# Fitting a nanobody to a Marinobacter antitoxin domain

How does a binder hold a surface where oily side chains lie among charged and polar ones? Burying the first pays, while taking water from the others costs energy unless they find new partners. That is the problem posed by our target, an antitoxin Xre/MbcA/ParS-like toxin-binding domain-containing protein from Marinobacter.

Target sequence: MSGQTRSLEEEQAAARKAVIEAFDGDAELAESWLNQPIKAIGNEKPIDLMNSLERIRILRGLIKKLEQRL

Starting nanobody: QVQLQESGGGLVAAGGSLRLSCAASGNIHRIYVMGWYRQAPGKERELVASISIVGRTNYADSVKGRFTISRDNAKNTVYLAMASLKPEDTAVYYCAAGENQLILNPYVLESEYDYWGQGTQVTVSS

This is the structural model for those sequences.
């Protein structure tokens, strides 16, 4: 269920921008990461979390994890 | 499985330089962090330097300003340029690599590395 405050397309673009920023602007590494299955989320690819606003929240949580120090 | 192979070790006079290399091969998805550790006889293994896939680095205080870590992501290879070498740098140097795709920083625990090389001896003589 999506589309309450922003469109799904707007949230997808914001998430892609956030991943690129986590990879210090390296869009190729960011795209590779988006397509690499993550064991911690049941071997789902991060890009597949972009199919709903609810699942994009999960993706943004993973992106914040990438930015953390120890 | 992933294999790490170090090269570039040897005997060098104090004040000299060496460049270590470590290539990862095998069934690799993506290596997010690589590092160099060293162990001198009778001592615990210690971090020398680490580098993330985005190029962020961490160095042990004892090597700052003398050693430089770098990596080539396309080759899954990490390098350690060692300059101004001292006898206390004498150790077996181990390459380590981690595949945890949720880590983009070089400040990782030794236990976070998934693969380890067999080591290369560096001996610095007076």
């Amino acid at each position: 269920m999506s589309g309450q405050t922003r469109s799904l397309e707007e949230e997808q673009a914001a998430a892609r921008k956030a991943v690129i920023e986590a990879f210090d602007g390296d869009a190729e590494l960011a795209e590779s990461w988006l397509n690499q299955p993550i064991k911690a989320i049941g071997n789902e690819k991060p890009i597949d979390l972009m199919n709903s606003l609810e699942r994009i929240r999960i993706l943004r949580g993973l992106i914040k994890k990438l930015e953390q120090r120890l | 499985q992933v294999q790490l192979q170090e090269s570039g070790g040897g005997l060098v006079a104090a004040g000299g330089s060496l460049r270590l290399s470590c290539a990862a091969s095998g069934n690799i998805h993506r290596i997010y962090v690589m590092g160099w550790y060293r162990q001198a006889p009778g001592k615990e293994r210690e971090l020398v330097a680490s580098i993330s896939i985005v190029g962020r680095t961490n160095y042990a205080d004892s090597v700052k300003g003398r050693f430089t870590i770098s990596r080539d992501n396309a080759k899954n290879t990490v390098y350690l340029a060692m300059a101004s070498l001292k006898p206390e740098d004498t150790a077996v140097y181990y390459c380590a690599a981690g595949e945890n795709q949720l880590i983009l920083n070089p400040y990782v625990l030794e236990s976070e590395y998934d693969y380890w090389g067999q080591g290369t001896q560096v001996t610095v003589s007076s």

All structures and shifts in binding here are computed, and none has been checked by measurement. Numbering runs sequentially along each chain, not by an antibody scheme. Each mutant is built on and compared with the reference, the best design so far.

## Ile53Val/Leu104Asn

How does Ile53Val/Leu104Asn affect recognition of the target?

Prediction: recognition suffers badly. In the reference, Ile53 in CDR2 rests on target Leu29, and Leu104 in CDR3 lies against target Ala22, Phe23 and Leu66. The mutant has no reliable pose. An amide probably suits that oily patch poorly, though the shorter valine may also contribute.

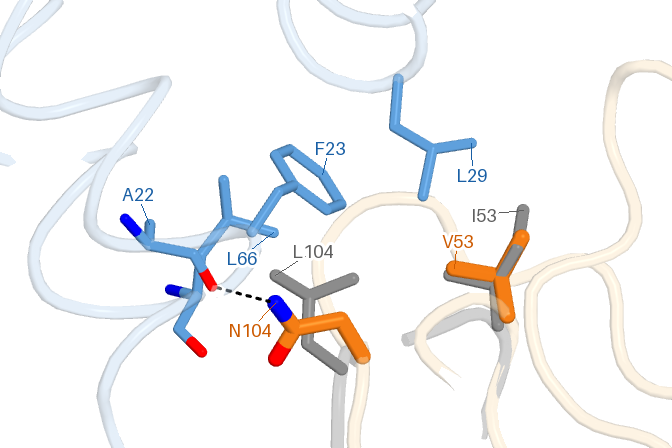
Leu104Asn/Ile53Val near target Ala22, Phe23, Leu29 and Leu66, with old side chains gray, new ones orange and target residues blue. Only one of the repeated predictions is pictured each time, with dashes for its possible hydrogen bonds; the text counts only contacts that most of the models share.

## Tyr32Leu/Ile53Arg/Leu102Gly

Does Tyr32Leu/Ile53Arg/Leu102Gly do anything to binding?

Prediction: yes, it weakens it greatly. Tyr32 in CDR1 touches target Phe23 and Trp33 and hydrogen-bonds to Gln36, while Leu102 leans on target Lys65. The changes remove a ring and its hydroxyl, put a charge where Ile53 meets target Leu29, and delete a side chain. With no dependable complex, we cannot divide the blame.

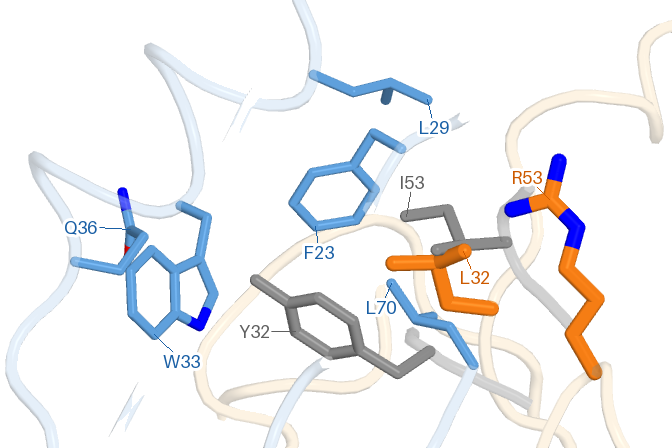
Tyr32Leu/Ile53Arg with target Phe23, Leu29, Trp33 and Gln36.

## Arg30Trp/Ile103Thr

Is Arg30Trp/Ile103Thr positive, negative or null for affinity?

Prediction: positive, most likely. Arg30 offers a hydrogen bond to target Ser32, whereas Trp30 spreads across target Phe23, Leu29, Ser32, Trp33 and Gln36. Position 103 only grazes the target either way, so the broad indole is the likelier cause, although it is not tested alone.

Other residues adjust. Tyr32 leaves target Phe23 and Gln36, hydrogen-bonds to Trp33 and, like Leu102, reaches target Leu66. This mutant becomes the reference.

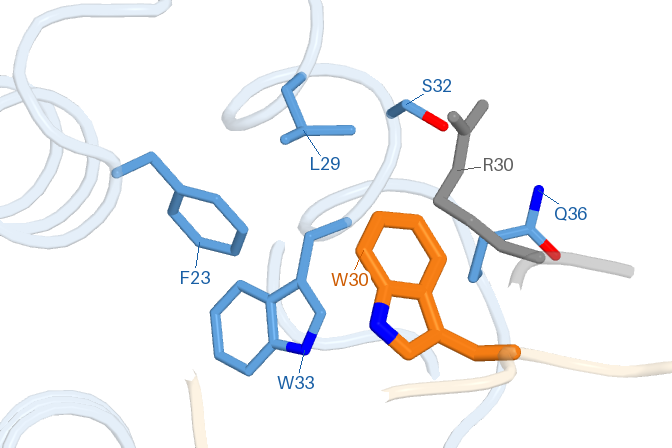
Arg30Trp with target Phe23, Leu29, Ser32, Trp33 and Gln36.

## Leu102Ser/Leu104Val

Would Leu102Ser/Leu104Val strengthen the grip?

Prediction: no, it weakens it sharply. Leu102 now covers target Leu62, Lys65 and Leu66, and Leu104 supplements its packing with a backbone hydrogen bond to target Leu66. No convincing pose emerges for the mutant. Serine is small and polar, and valine is shorter than leucine, so both plausibly leave hydrophobic surface uncovered.

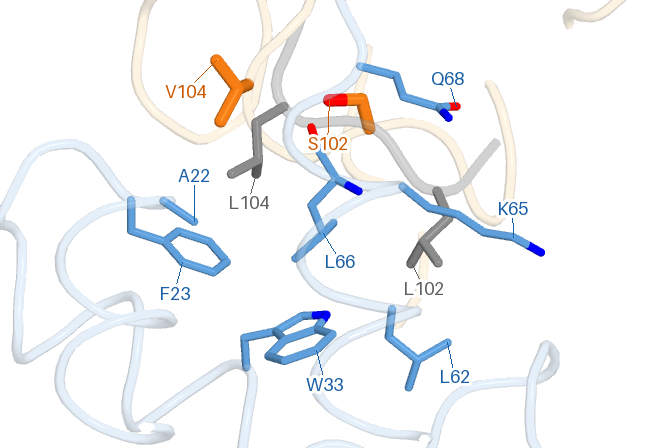
Leu102Ser/Leu104Val, laid onto the earlier design's pose, with target Ala22, Phe23, Leu62, Lys65 and Leu66.

## Ile53Met/Leu102Gln/Tyr107Asp

What happens to recognition with Ile53Met/Leu102Gln/Tyr107Asp?

Prediction: it falls steeply. Met53 keeps the contact with target Leu29, and position 107 is marginal before and after. Gln102, however, retains target Lys65 while losing Leu62 and Leu66, and Leu104 slips off target Ala22. Lost nonpolar packing seems to outweigh a new hydrogen bond from Thr103 to the backbone of target Gln68.

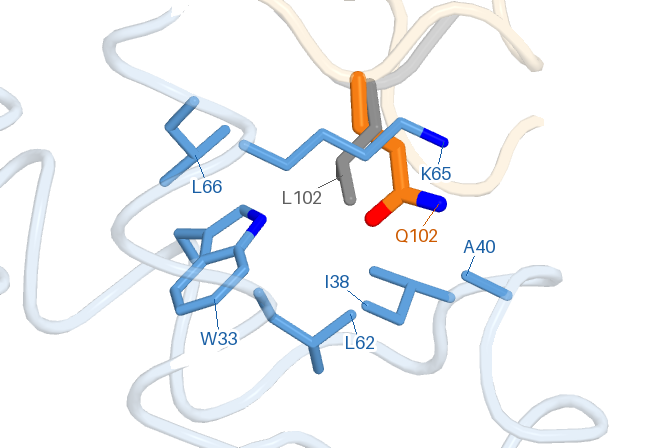
Leu102Gln with target Leu62, Lys65 and Leu66.

## His29Ser/Val54Ile/Leu109Ala

Does His29Ser/Val54Ile/Leu109Ala alter binding at all?

Prediction: yes, it strengthens it. Binder position 29 only skims the target and 109 has no steady contact, before or after. Ile54, like valine, sits on target Phe23. Its extra carbon may fit the ring more snugly, but the contacts do not really explain the gain. All three changes enter the reference.

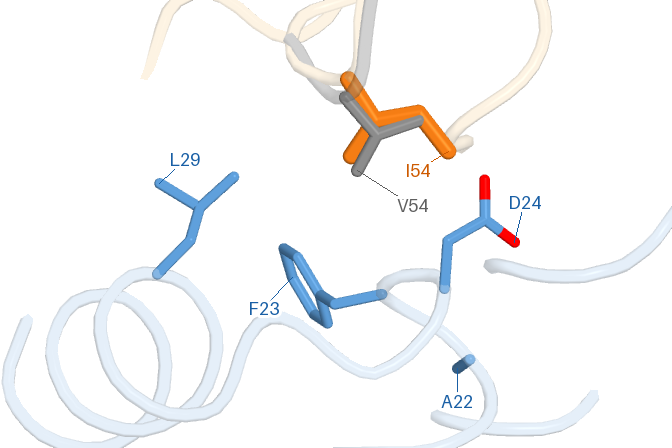
Val54Ile with target Phe23 and nearby Ala22, Asp24 and Leu29.

## Tyr32Leu/Leu102Tyr/Thr103Tyr

How would you rate Tyr32Leu/Leu102Tyr/Thr103Tyr for affinity?

Prediction: strongly negative, most likely. Leucine cannot reproduce the hydrogen bond from Tyr32 to target Trp33. Tyrosines also replace the peripheral Thr103 and the Leu102 that fits against target Leu62, Lys65 and Leu66. Crowding is possible, but without a trustworthy pose it remains a guess.

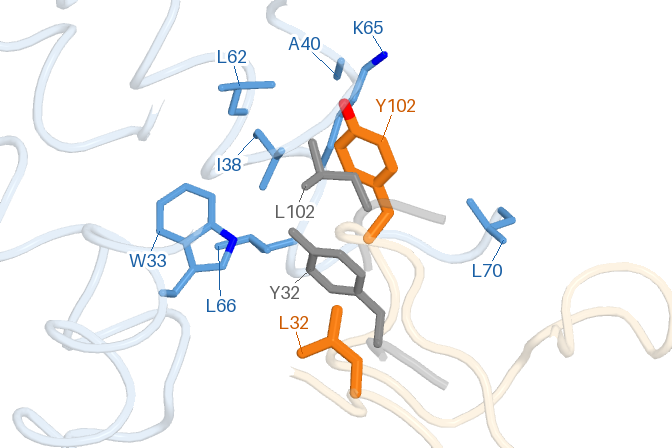
Leu102Tyr/Tyr32Leu with target Trp33, Leu62, Lys65 and Leu66.

## Ser29Thr/Ile54Tyr/Asn100Leu

Would Ser29Thr/Ile54Tyr/Asn100Leu tighten the binder's hold?

Prediction: no, it loosens it greatly. In the reference, Ser29 is at the fringe, Ile54 meets target Phe23 and Asn100 lies against target Lys39. The mutant finds no settled placement. Tyrosine may be too bulky at 54, or leucine a poor neighbour for the lysine's charge.

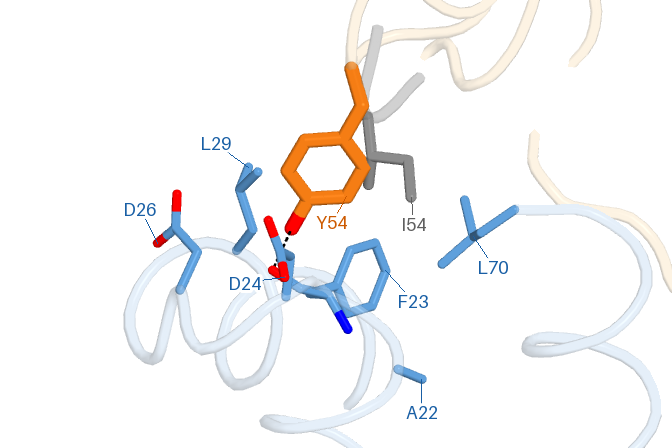
Ile54Tyr with target Ala22, Phe23, Asp24 and Leu29.

## Asn105Arg/Tyr115Val

How well is the target recognised after Asn105Arg/Tyr115Val?

Prediction: far less well. Asn105 hydrogen-bonds to the backbone of target Gln68; Arg105 bonds to that of Leu70 instead and lies against Arg69. Val115 loses the tyrosine's hydrogen bond to target Lys39, and Tyr32 loses its bond to target Trp33. With binder Arg56 also close to target Arg69, repulsion may add to these losses.

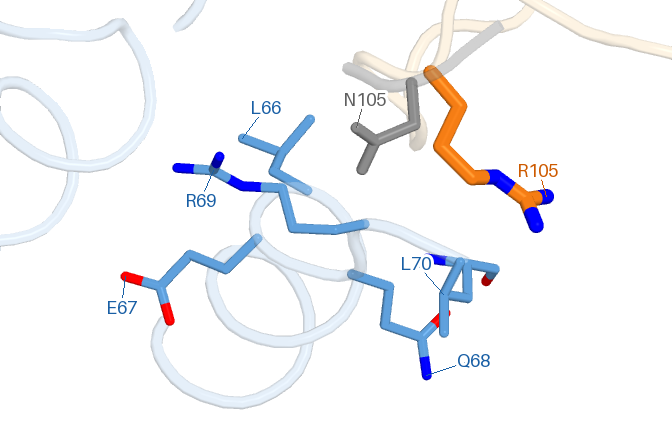
Asn105Arg with target Gln68, Arg69 and Leu70.

## Thr103Asn/Leu104Ala/Asn105Gly

Does Thr103Asn/Leu104Ala/Asn105Gly make a difference to binding?

Prediction: yes, it weakens it severely. Thr103 has little contact to lose, but alanine is probably too short to replace Leu104 against target Ala22, Phe23 and Leu66. Glycine removes the side chain that bonds to the backbone of target Gln68 and may slacken the loop. No credible pose results.

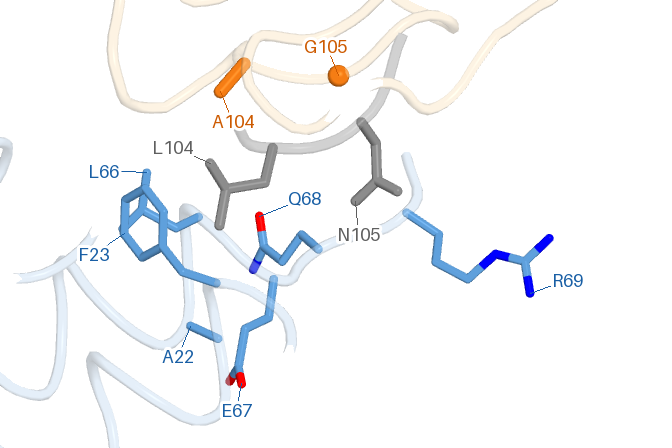
Leu104Ala/Asn105Gly, laid onto the earlier design's pose, with target Ala22, Phe23, Leu66 and Gln68.

## Trp30Phe/Ile54Val/Thr103Asn

Where does Trp30Phe/Ile54Val/Thr103Asn fall: positive, negative or null?

Prediction: negative, most likely. Phe30 keeps most of tryptophan's partners but loses target Ser32. Val54 still touches target Phe23, and Asn103 stays peripheral. Smaller side chains at 30 and 54 plausibly preserve the arrangement while covering less surface.

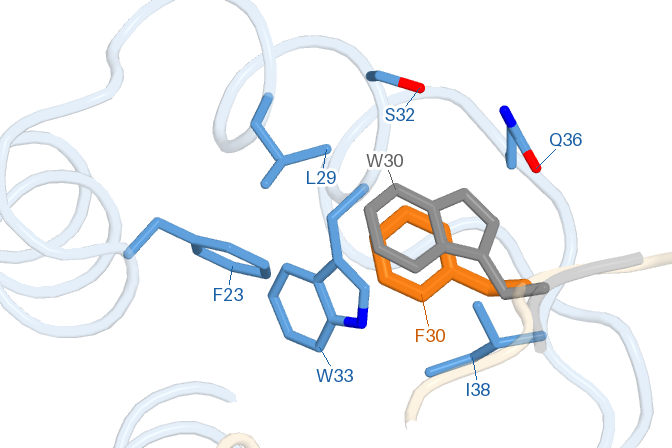
Trp30Phe with target Phe23, Leu29, Ser32, Trp33 and Gln36.

## Ile53Val/Arg56Gln

Would Ile53Val/Arg56Gln give a firmer grip?

Prediction: no, a much weaker one, with no reliable pose. Ile53 only brushes target Leu29 in this reference, whereas Arg56 forms a salt bridge with target Asp24. Neutral glutamine cannot supply that charge pairing, which makes it a suspect, although Ile53Val also appears in an earlier poor mutant.

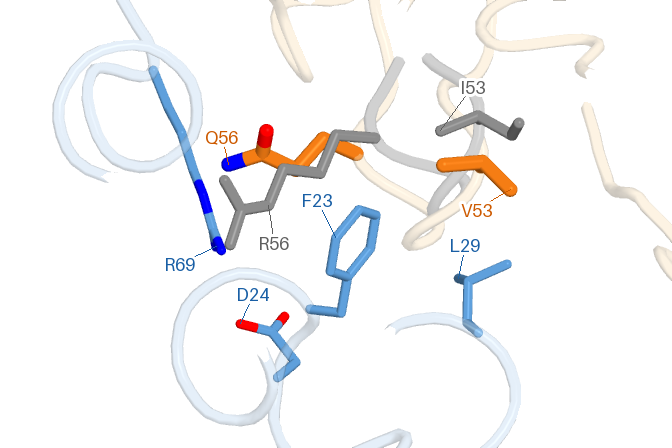
Ile53Val/Arg56Gln with target Asp24 and Leu29.

## Glu99Ala/Asn105Ser

What does Glu99Ala/Asn105Ser mean for recognition?

Prediction: recognition improves. Ala99 gives up a salt bridge to target Lys39. Ser105 moves the hydrogen bond from the backbone of target Gln68 to that of Arg69 and nestles against that residue. Meanwhile Leu102 gains target Ile38 and Ala40, and Arg56 gains target Leu70. Closer seating may repay the lost bridge, though either change could be responsible. Both carry forward into the reference.

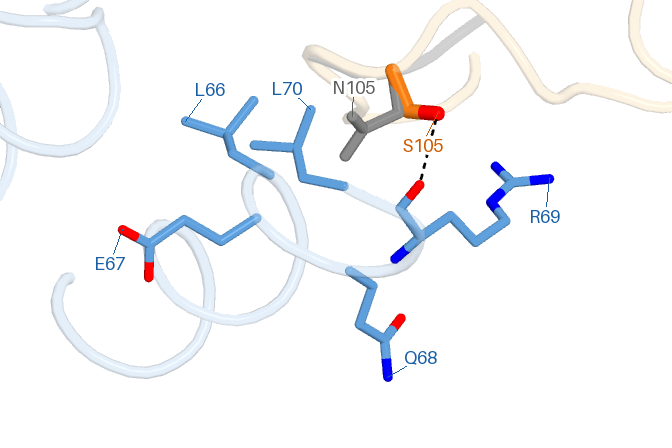
Asn105Ser with target Gln68, Arg69 and Leu70.

## Trp30Ser/Thr103Met/Glu112Asp

Does binding respond to Trp30Ser/Thr103Met/Glu112Asp?

Prediction: yes, it weakens drastically. Ser30 keeps none of tryptophan's steady contacts, and Tyr32 returns to target Phe23 and Gln36. The shorter Asp112 loses glutamate's salt bridge with target Arg69, while Met103 remains marginal. Both the missing ring and the missing charge pair are plausible costs.

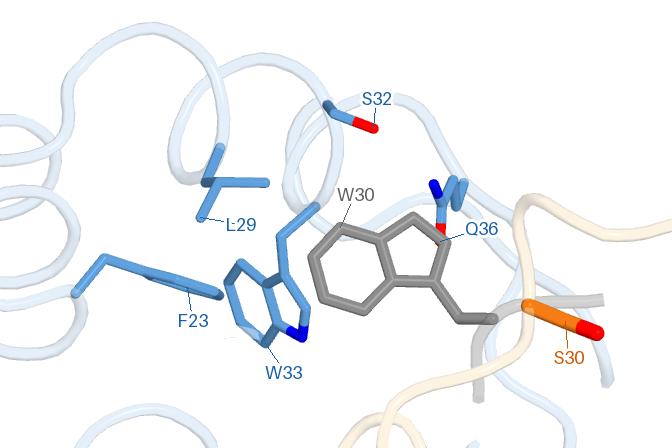
Trp30Ser with target Phe23, Leu29, Ser32, Trp33 and Gln36.

## Arg56Lys/Tyr107Leu/Val108Asp

What is your rating of Arg56Lys/Tyr107Leu/Val108Asp for affinity?

Prediction: very negative, most likely. Arg56 pairs with target Asp24 and rests on Leu70; lysine keeps the charge but lacks the flat guanidinium group. The backbone of Tyr107 hydrogen-bonds to target Arg69, which Val108 hardly touches. Since the mutant's placement is uncertain, we cannot tell which change matters.

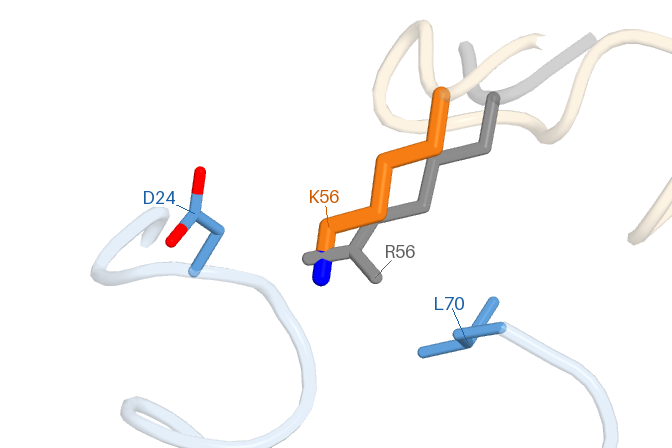
Arg56Lys with target Asp24 and Leu70.

## Ile54Met/Leu104Asn

Would Ile54Met/Leu104Asn help the binder hold on?

Prediction: no, the hold weakens greatly. Met54 keeps target Phe23 and adds Asp24. Asn104, though, loses leucine's packing on target Ala22, Phe23 and Leu66 and its backbone hydrogen bond, and merely grazes target Leu70. Tyr32, Arg56 and Leu102 shed contacts too, suggesting that Leu104 helps seat the whole interface.

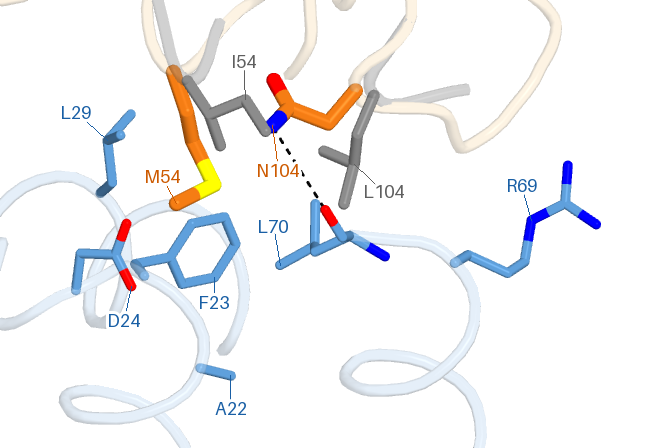
Leu104Asn/Ile54Met, with the old binder laid onto the new pose, beside target Ala22, Phe23, Asp24 and Leu70.

## Leu102Tyr/Ser105Asn/Tyr107Phe

How does recognition fare with Leu102Tyr/Ser105Asn/Tyr107Phe?

Prediction: it suffers heavily. Tyr102 keeps target Ala40 and Lys65 but loses Ile38, Leu62 and Leu66, so a flat ring seems a poor substitute for branched leucine. Asn105 shifts its hydrogen bond to the backbone of target Glu67. Phe107 lies against target Arg69 without the former backbone bond, and Glu112 loses its salt bridge there.

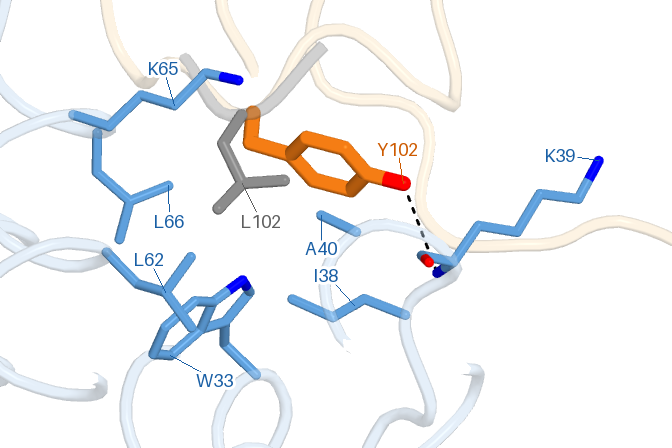
Leu102Tyr with target Ile38, Ala40, Leu62, Lys65 and Leu66.

## What this target wants

The best design overall carries His29Ser/Arg30Trp/Val54Ile/Glu99Ala/Ile103Thr/Asn105Ser/Leu109Ala. It has a confidently modelled interface and is predicted to bind far better than the start.

Final nanobody: QVQLQESGGGLVAAGGSLRLSCAASGNISWIYVMGWYRQAPGKERELVASISIIGRTNYADSVKGRFTISRDNAKNTVYLAMASLKPEDTAVYYCAAGANQLTLSPYVAESEYDYWGQGTQVTVSS

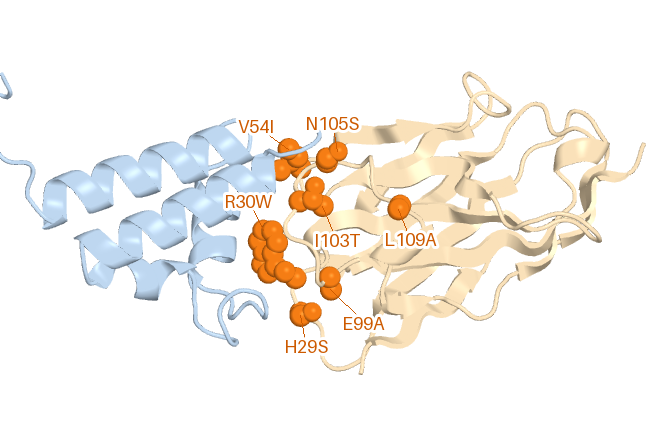
The final complex, with the target pale blue, the binder pale orange and side chains that differ from the start as orange spheres.

The predictions favor a well-filled hydrophobic centre. Binder position 30 prefers a broad tryptophan over target Phe23, Leu29 and Trp33, beside Tyr32 bonding to target Trp33. Isoleucines at 53 and 54 cover target Leu29 and Phe23. Leucines at 102 and 104 flank target Leu66, and every mutant replacing either is predicted to be far worse.

Around that centre, the predictions favor polar groups with suitable reach: Arg56 for target Asp24, Glu112 for target Arg69, and a small Ser105 for that arginine's backbone. The salt bridge from binder position 99 appears dispensable.

Because changes come in groups, each preference is an inference. Together they advise against small or polar side chains at 102 and 104, tyrosine at 54 or 102, a smaller residue at 30, and added positive charge beside target Arg69.